Shaping a minibinder against tryptophan synthase alpha chain

A tyrosine in a surface loop is the landmark of this site on the tryptophan synthase alpha chain. Around it lie more loops, dotted with proline and glycine, and the edges of a few helices and strands. A 64-residue minibinder was edited against this surface, with each variant made from the best design so far, here called the working design. Nothing was measured: the complexes were predicted, and every effect on binding was judged from those models.

Target sequence: MSEFFRGRGPADPGLALFLNAGDPGLDLLADLVTALDEAGVDCLELAVPFPDSPTDGPVVRRSARRALDTGVDLDAVLAFVARVRPALRHTRIALLADWGHSVRAVGLEEFLRRAQGAGADATLLHGLPPLARPRYLEAAERIGQPVVTTCYPGSAPEVLAESARYASAYLYLVAHYGRSGTAPPDRAHLAPVLARLRESARAPLAVGFGVRTAADVKAMGALGADAAIVGSALVAEVERSLDSGRDPIEALVSFTGGLRPAPAGRGDEQSLTHTHQGESDAGSQA

Starting binder: MKFSDKKVQFFAEIFKYHFSDVDIKDLKELKEKLEDFISDFAKEMGLNEEEEEEFVEQIIKKLR

Modelled complex:
């Protein structure tokens, strides 16, 4: 049974948050991760930064550049995970790594063993060539490292079934969700895809791309998802905090609290400020 | 132009794997499916309608 999103489901969807390791810098990030854990964030998708991502928009690319400028590499991120993971009571870490920049040269098995040894609760490979996918999934299964798989609503039925079968941490359904400031579009077409995935999946179903608000999170649950994934909107909050000199920890805790208002009181939903930035769920690109 | 060959190739490979049931000989269907797939990424990249169409056409050339 997956360690991710335990106790979550469509009626109470979990949250996964994406950040590049090193943005904010690793010492401040350690404090931030602790605060997010205390706030009940279910998953941190923690990325090893890499240059010139083909799938990321400007916000996430600037974030990766800031992290790279501090010298963060795979070894530093693994050391960071090993440093912070033992104290986390709720939050699970999915280590996101790019095939070409971080994994290929080290080797699949060595990468997986090092990720597991550092305490990463799962790996999410992005940029994985289709020809390498079977080797990755087989090695991860043999080693016992949980993996996140990705697919798209339009993926062929065979690819949907494969993605659901091999997801041992969670399945990331990469879906458009996103017109900030407008009435939400009808996403009813996602419901049958999620229902089909549910038939094959033994791990939670997470939907990402364009999630920015509590309404977005609730909508993902209504469609049948166990969790919502917040990408570039969170990265943009880090950037704004750094640019304005505000405390990123306070800003991000406030932002995430606004995504799941307290269930006891309906009167509290207005206490949170939402800010929409161009979202780069190209970061969901694994 | 915002489209390196590496970026175009990346999206072509993802599309080919995930949308393997699309017949690349049927240009109308291919373009339709590819436009749907690309639209979220184009928005994120800040592409206007003309730039998005150019991006799609470059990916089609890689697929065919």
């Amino acid at each position: 049974m997956s360690e991710f999103f335990r106790g979550r489901g469509p009626a109470d969807p979990g949250l996964a948050l994406f950040l590049n390791a090193g943005d904010p810098g690793l010492d401040l990030l350690a404090d931030l991760v602790t605060a997010l854990d205390e706030a009940g964030v279910d998953c941190l998708e923690l990325a090893v930064p890499f240059p010139d991502s083909p799938t990321d928009g400007p916000v996430v690319r600037r974030s990766a550049r800031r992290a790279l400028d501090t010298g963060v590499d795979l070894d530093a991120v693994l050391a960071f995970v090993a440093r912070v993971r033992p104290a986390l009571r709720h939050t699970r870490i999915a280590l996101l790594a790019d095939w070409g920049h971080s994994v290929r040269a080290v080797g699949l098995e060595e990468f997986l063993r090092r990720a597991q040894g550092a305490g990463a609760d799962a790996t999410l490979l992005h940029g994985l060539p289709p020809l390498a996918r079977p080797r990755y999934l087989e090695a991860a299964e043999r080693i016992g490292q949980p993996v996140v798989t990705t697919c798209y609503p339009g993926s062929a039925p065979e690819v949907l079934a494969e993605s659901a079968r091999y997801a041992s941490a969670y399945l990331y359904l990469v879906a458009h969700y996103g017109r900030s400031g407008t009435a939400p579009p009808d996403r009813a077409h996602l419901a049958p895809v999620l229902a089909r995935l549910r038939e094959s999946a033994r791990a939670p179903l997470a939907v990402g791309f364009g999630v920015r608000t509590a309404a977005d999170v609730k909508a993902m649950g209504a469609l049948g998802a166990d969790a919502a994934i917040v990408g570039s909107a969170l990265v943009a909050e880090v950037e704004r905090s750094l640019d304005s000199g505000r405390d990123p920890i306070e800003a991000l805790v406030s932002f995430t609290g606004g995504l799941r208002p307290a269930p006891a009181g309906r009167g509290d939903e207005q206490s949170l400020t939402h800010t929409h930035q161009g979202e780069s769920d190209a970061g969901s690109q694994a | 132009m915002k489209f390196s060959d590496k970026k175009v190739q990346f999206f072509a490979e993802i599309f080919k794997y995930h949308f393997s049931d699309v017949d690349i000989k049927d240009l109308k269907e291919l373009k339709e499916k590819l436009e749907d797939f690309i639209s979220d990424f184009a928005k994120e990249m800040g592409l206007n309608e003309e730039e998005e169409e150019e991006f799609v056409e470059q990916i089609i050339k890689k697929l065919r």

That tyrosine is the target's Y152. In the starting model, the binder's first helix reached from target P54 and T55, past Y152, to R133 and E162. Its second helix lay against Y152 and extended toward target H176 and G57.

Variant 1. The edit D40L replaced an aspartate in the binder's second helix that rested against target H176 and F209. The binder with D40L was predicted to outbind the starting design by a wide margin, and it became the working design. L40 packed against target Y152 and A175, and binder E44 picked up a contact with target D56. A carboxylate is costly to pull out of water without a good polar partner, so leucine probably suited this largely nonpolar patch better. It also favors a helix more than aspartate does.

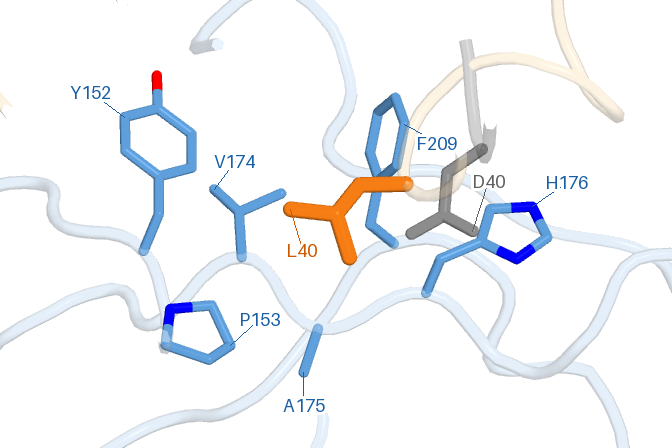
D40L near target Y152, A175, H176 and F209, with the old side chain in gray, the new one in orange and target residues in blue. In every panel, a dashed line is a polar contact in that particular model; the text counts only contacts that most of the models share.

Variant 2. S39G removed the side chain of a second-helix serine that only grazed target H176 and R179. In our computational screen, S39G was predicted to weaken binding sharply. The variant had no reliable placement on the target, and such light contacts do not explain so large a loss. Glycine's flexibility may have unsettled the helix right beside L40.

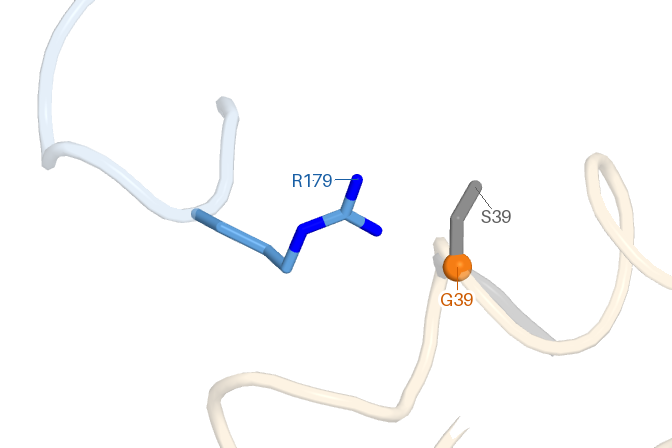
S39G beside target R179, with the variant laid onto the earlier design's pose.

Variant 3. F41H changed a second-helix phenylalanine that packed against target T55 and F209. Modelled binding to the target showed a large loss relative to the working design. H41 lay against target Y152 and hydrogen-bonded to it, but the T55 and F209 contacts were gone, as was the one between binder E44 and target D56. The smaller, more polar ring probably filled this space less well, and a new hydrogen bond did not make up the difference.

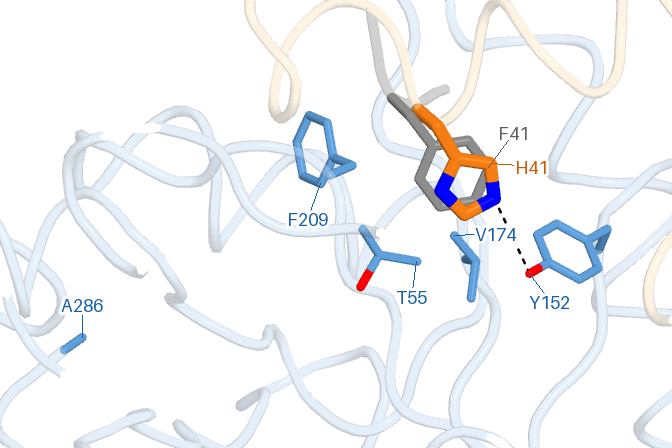
F41H among target T55, Y152, V174 and F209.

Variant 4. F10Y+Y17W+H18V changed the first helix in three places. F10 had packed against target P54, T55, H126 and G127. Y17 had lain on target P130, R133 and V159 and hydrogen-bonded to E162. H18 had touched target C151, Y152 and V159, with a hydrogen bond to S155 and a backbone-to-backbone one to A156. Binding-wise, the variant was predicted to be badly impaired, and the model could not settle on a pose. Tryptophan lacks tyrosine's hydroxyl, valine's side chain cannot hydrogen-bond, and Y10 adds a polar group to a packing position. Any of these could have mattered, and their effects cannot be separated.

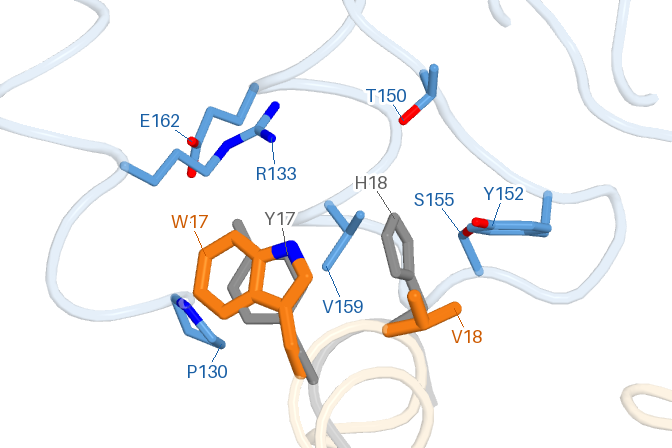
H18V and Y17W near target P130, R133, Y152, S155, V159 and E162.

Variant 5. F37L swapped out a second-helix phenylalanine that leaned on target Y152. The thing to know about F37L is that it greatly weakened the predicted interaction. No dependable pose emerged. Leucine is still hydrophobic, which suggests that the size or flat face of the ring was what suited Y152.

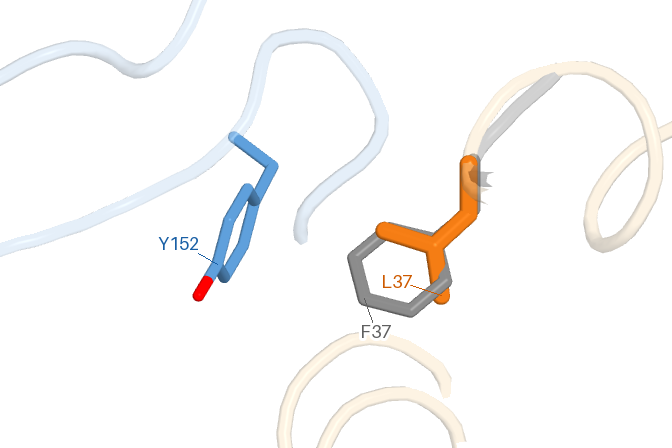
F37L next to target Y152, with the variant laid onto the earlier design's pose.

Variant 6. F37T put a small, polar side chain in place of the same ring against target Y152. The binder with F37T fell far short of the working design in predicted binding, and its placement was also uncertain. Threonine covers little surface and is a poor helix former, but the simplest explanation for both edits at this position is the missing aromatic ring.

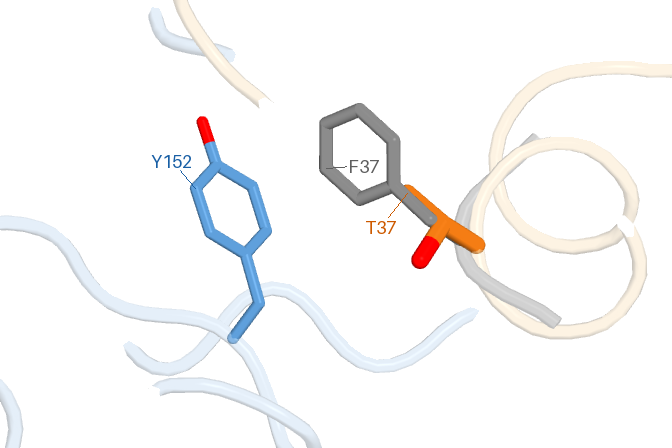
F37T next to target Y152, with the variant laid onto the earlier design's pose.

Variant 7. F19E changed the binder's loop just after the first helix, where phenylalanine lay over target G154. The calculations predicted that F19E would weaken binding severely, and they gave no trustworthy pose. Glycine leaves its backbone exposed, offering a flat surface that a ring can cover. A flexible, charged glutamate was probably a poor substitute.

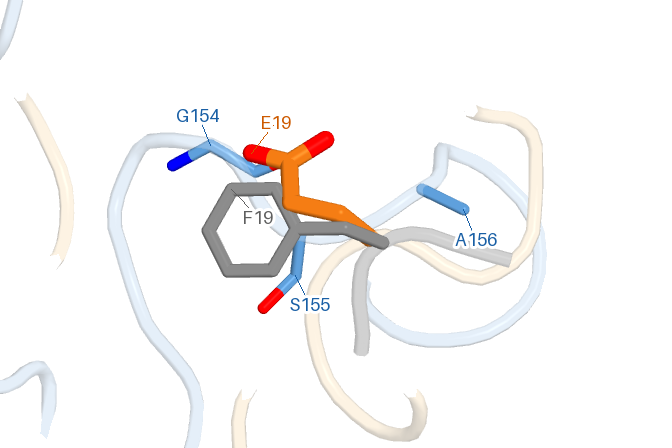
F19E near target G154, S155 and A156, with the variant laid onto the earlier design's pose.

Variant 8. F10I altered only the first-helix phenylalanine that reached target P54, T55, H126 and G127. For this variant, the computed result was a loss of binding relative to the working design, though not a drastic one. I10 kept P54 but let go of the rest, and binder F41 lost its contact with target T55. Isoleucine is hydrophobic but shorter, and it apparently could not span the distance between the target's P54 and G127.

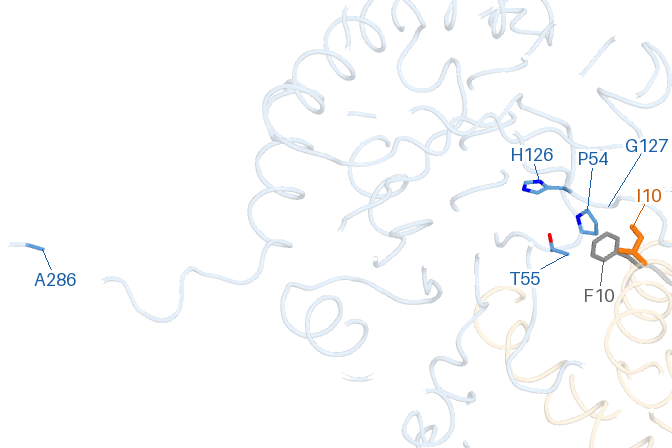
F10I among target P54, T55, H126 and G127.

Variant 9. F41S returned to the phenylalanine that packed against target T55 and F209. Predicted binding was heavily impaired in this variant, which found no convincing position on the target. Serine would leave most of the ring's space empty. As with histidine, the likely problem was too little nonpolar surface.

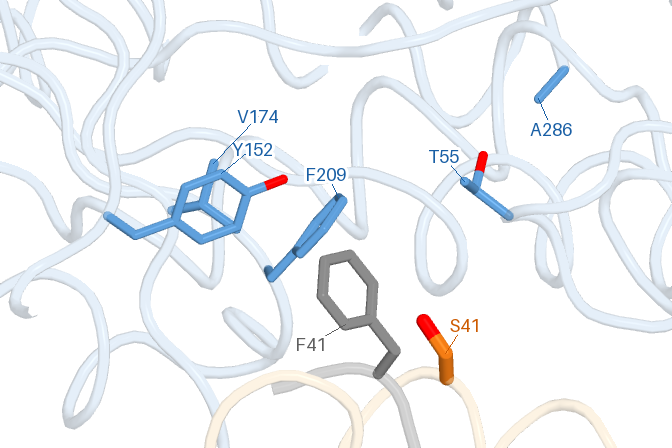
F41S among target T55, Y152, V174 and F209.

Variant 10. F11M replaced a first-helix phenylalanine that sat against target P54 and T55. What stood out about F11M was that it weakened the modelled interaction a great deal, leaving the pose unresolved. Aromatic rings stack well on proline, and methionine's flexible chain may have been unable to reproduce that fit on P54.

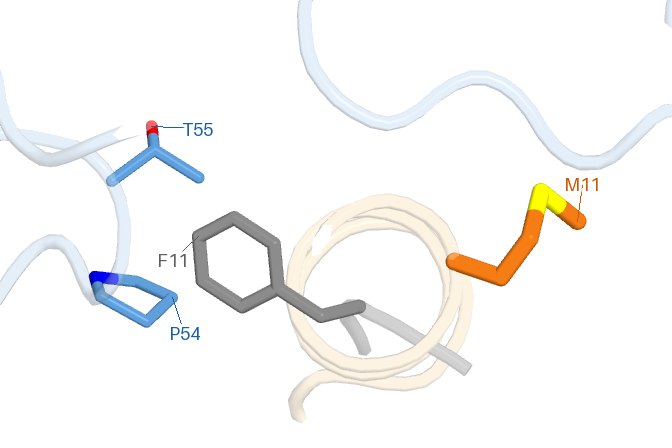
F11M beside target P54 and T55.

Variant 11. Y17E+E44P+E52D touched all three binder helices. Y17 had packed on target P130, R133 and V159 and hydrogen-bonded to E162. E44, in the second helix, had contacted target D56 and hydrogen-bonded to S232 and the backbone of G57. E52, in the third, had no consistent contact with the target. The binder with these edits was predicted to underperform the working design by a long way, with no reliable pose. E17 would put a negative charge near target E162, while P44 would remove a hydrogen-bonding side chain and could bend the helix. Both are plausible causes, but none of the edits was tested alone.

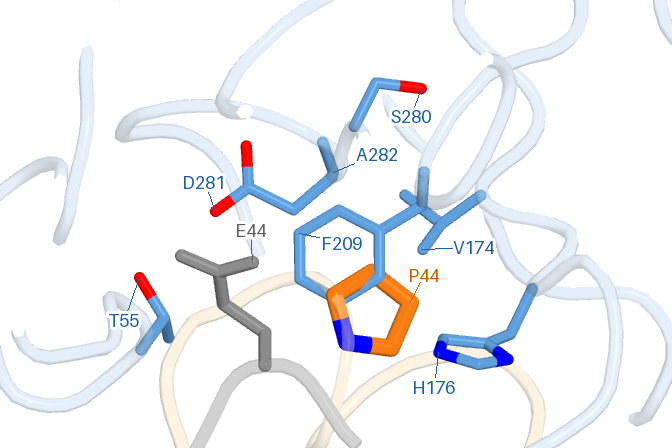
E44P near target T55, V174, H176 and F209, with the variant laid onto the earlier design's pose.

Variant 12. K7T+K43V+G46E changed the rim of the interface. K7, in the first helix, touched target P54 and sat near the like-charged R61. K43, in the second, brushed target R179, and the loop residue G46 had no lasting contact. In the screen, the combination was predicted to strengthen binding, and it became the working design. T7 kept the P54 contact, V43 lightly touched target G178 and R179, and E46 packed against target P58. Binder L40 also reached target P153, although binder E44 now sat near the like charge of target D56. Removing lysines near target arginines may have eased repulsion, and E46 may have added useful packing, but the gain belongs to the set as a whole.

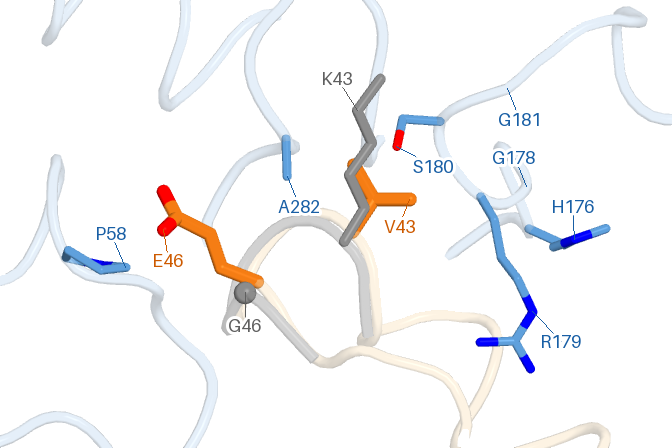
K43V and G46E near target P58, H176, G178 and R179.

Variant 13. F41I tried a branched hydrophobic side chain at position 41, where phenylalanine now packed against target T55, Y152, V174 and F209. Computed binding showed a large loss relative to the working design. I41 retained only F209, and the drop came even though binder E44 no longer sat close to target D56. Taken with histidine and serine, this suggests that the position needed a large, nonpolar ring.

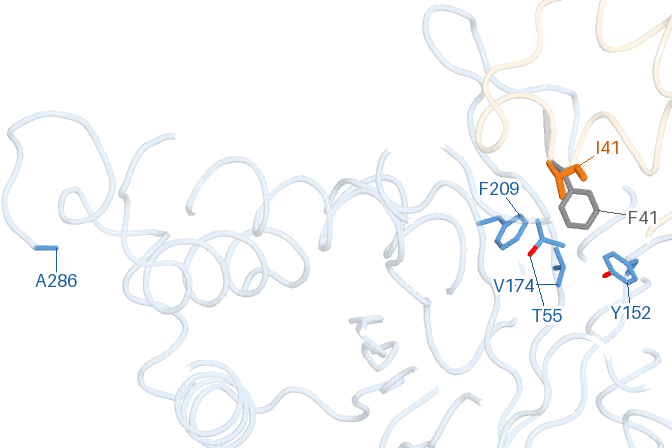
F41I among target T55, Y152, V174 and F209.

Variant 14. F19Y added a hydroxyl to the loop phenylalanine lying over target G154. In terms of predicted binding, the variant was improved, and the edit was kept. Y19 still covered G154. Binder L40 gained contacts with target V174 and Y177, while binder F41 lost V174 and F209. Tyrosine preserved the ring that glutamate had removed, but no new hydrogen bond appeared at this position, so the contacts do not clearly explain the gain.

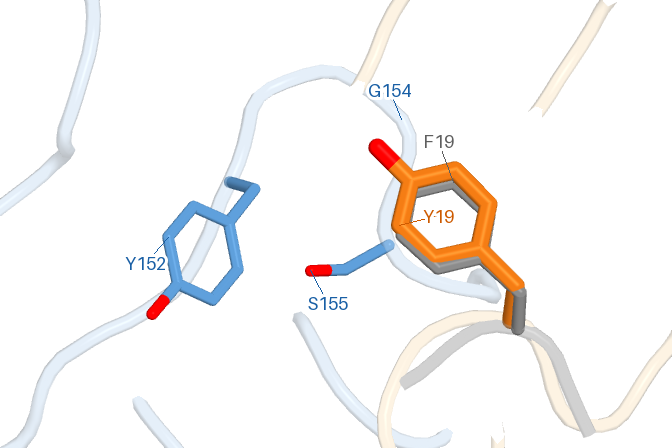
F19Y near target Y152, G154 and S155.

The best design overall carried K7T+F19Y+K43V+G46E on top of D40L. It had a confidently modelled interface and was predicted to bind far better than the starting binder.

Final binder: MKFSDKTVQFFAEIFKYHYSDVDIKDLKELKEKLEDFISLFAVEMELNEEEEEEFVEQIIKKLR

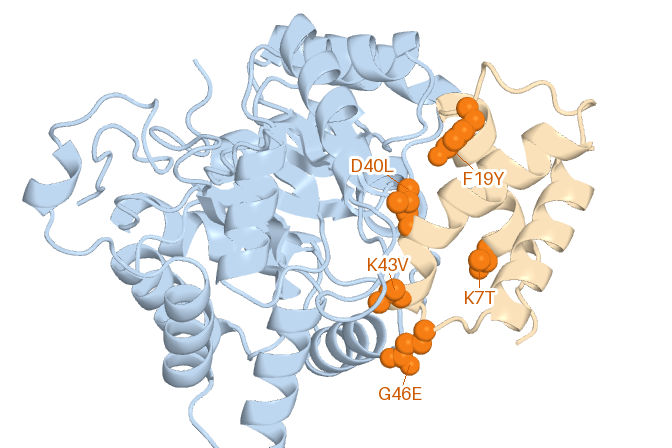
The whole final complex, with the target in pale blue, the binder in pale orange and the side chains that differ from the start as orange spheres.

For this target, the predictions favor a binder that surrounds Y152 with nonpolar side chains: leucine rather than aspartate at binder position 40, and phenylalanine at 37 and 41. They also favor phenylalanine at 10 and 11, against target P54 and T55, and an aromatic ring at 19 over target G154, where tyrosine did best.

Around that core, the final model had hydrogen bonds from binder Y17 to target R133 and E162, H18 to S155 and A156, D36 to Y177, and E44 to G57 and S232. These look worth keeping, though none was tested by a single edit. At the rim, the predictions favor T7, V43 and E46 as a group, with no lysine facing target R61 or R179. They argue against glycine at binder position 39, against glutamate at 19 and, most consistently, against trading an interface phenylalanine for something smaller, even when the replacement is hydrophobic.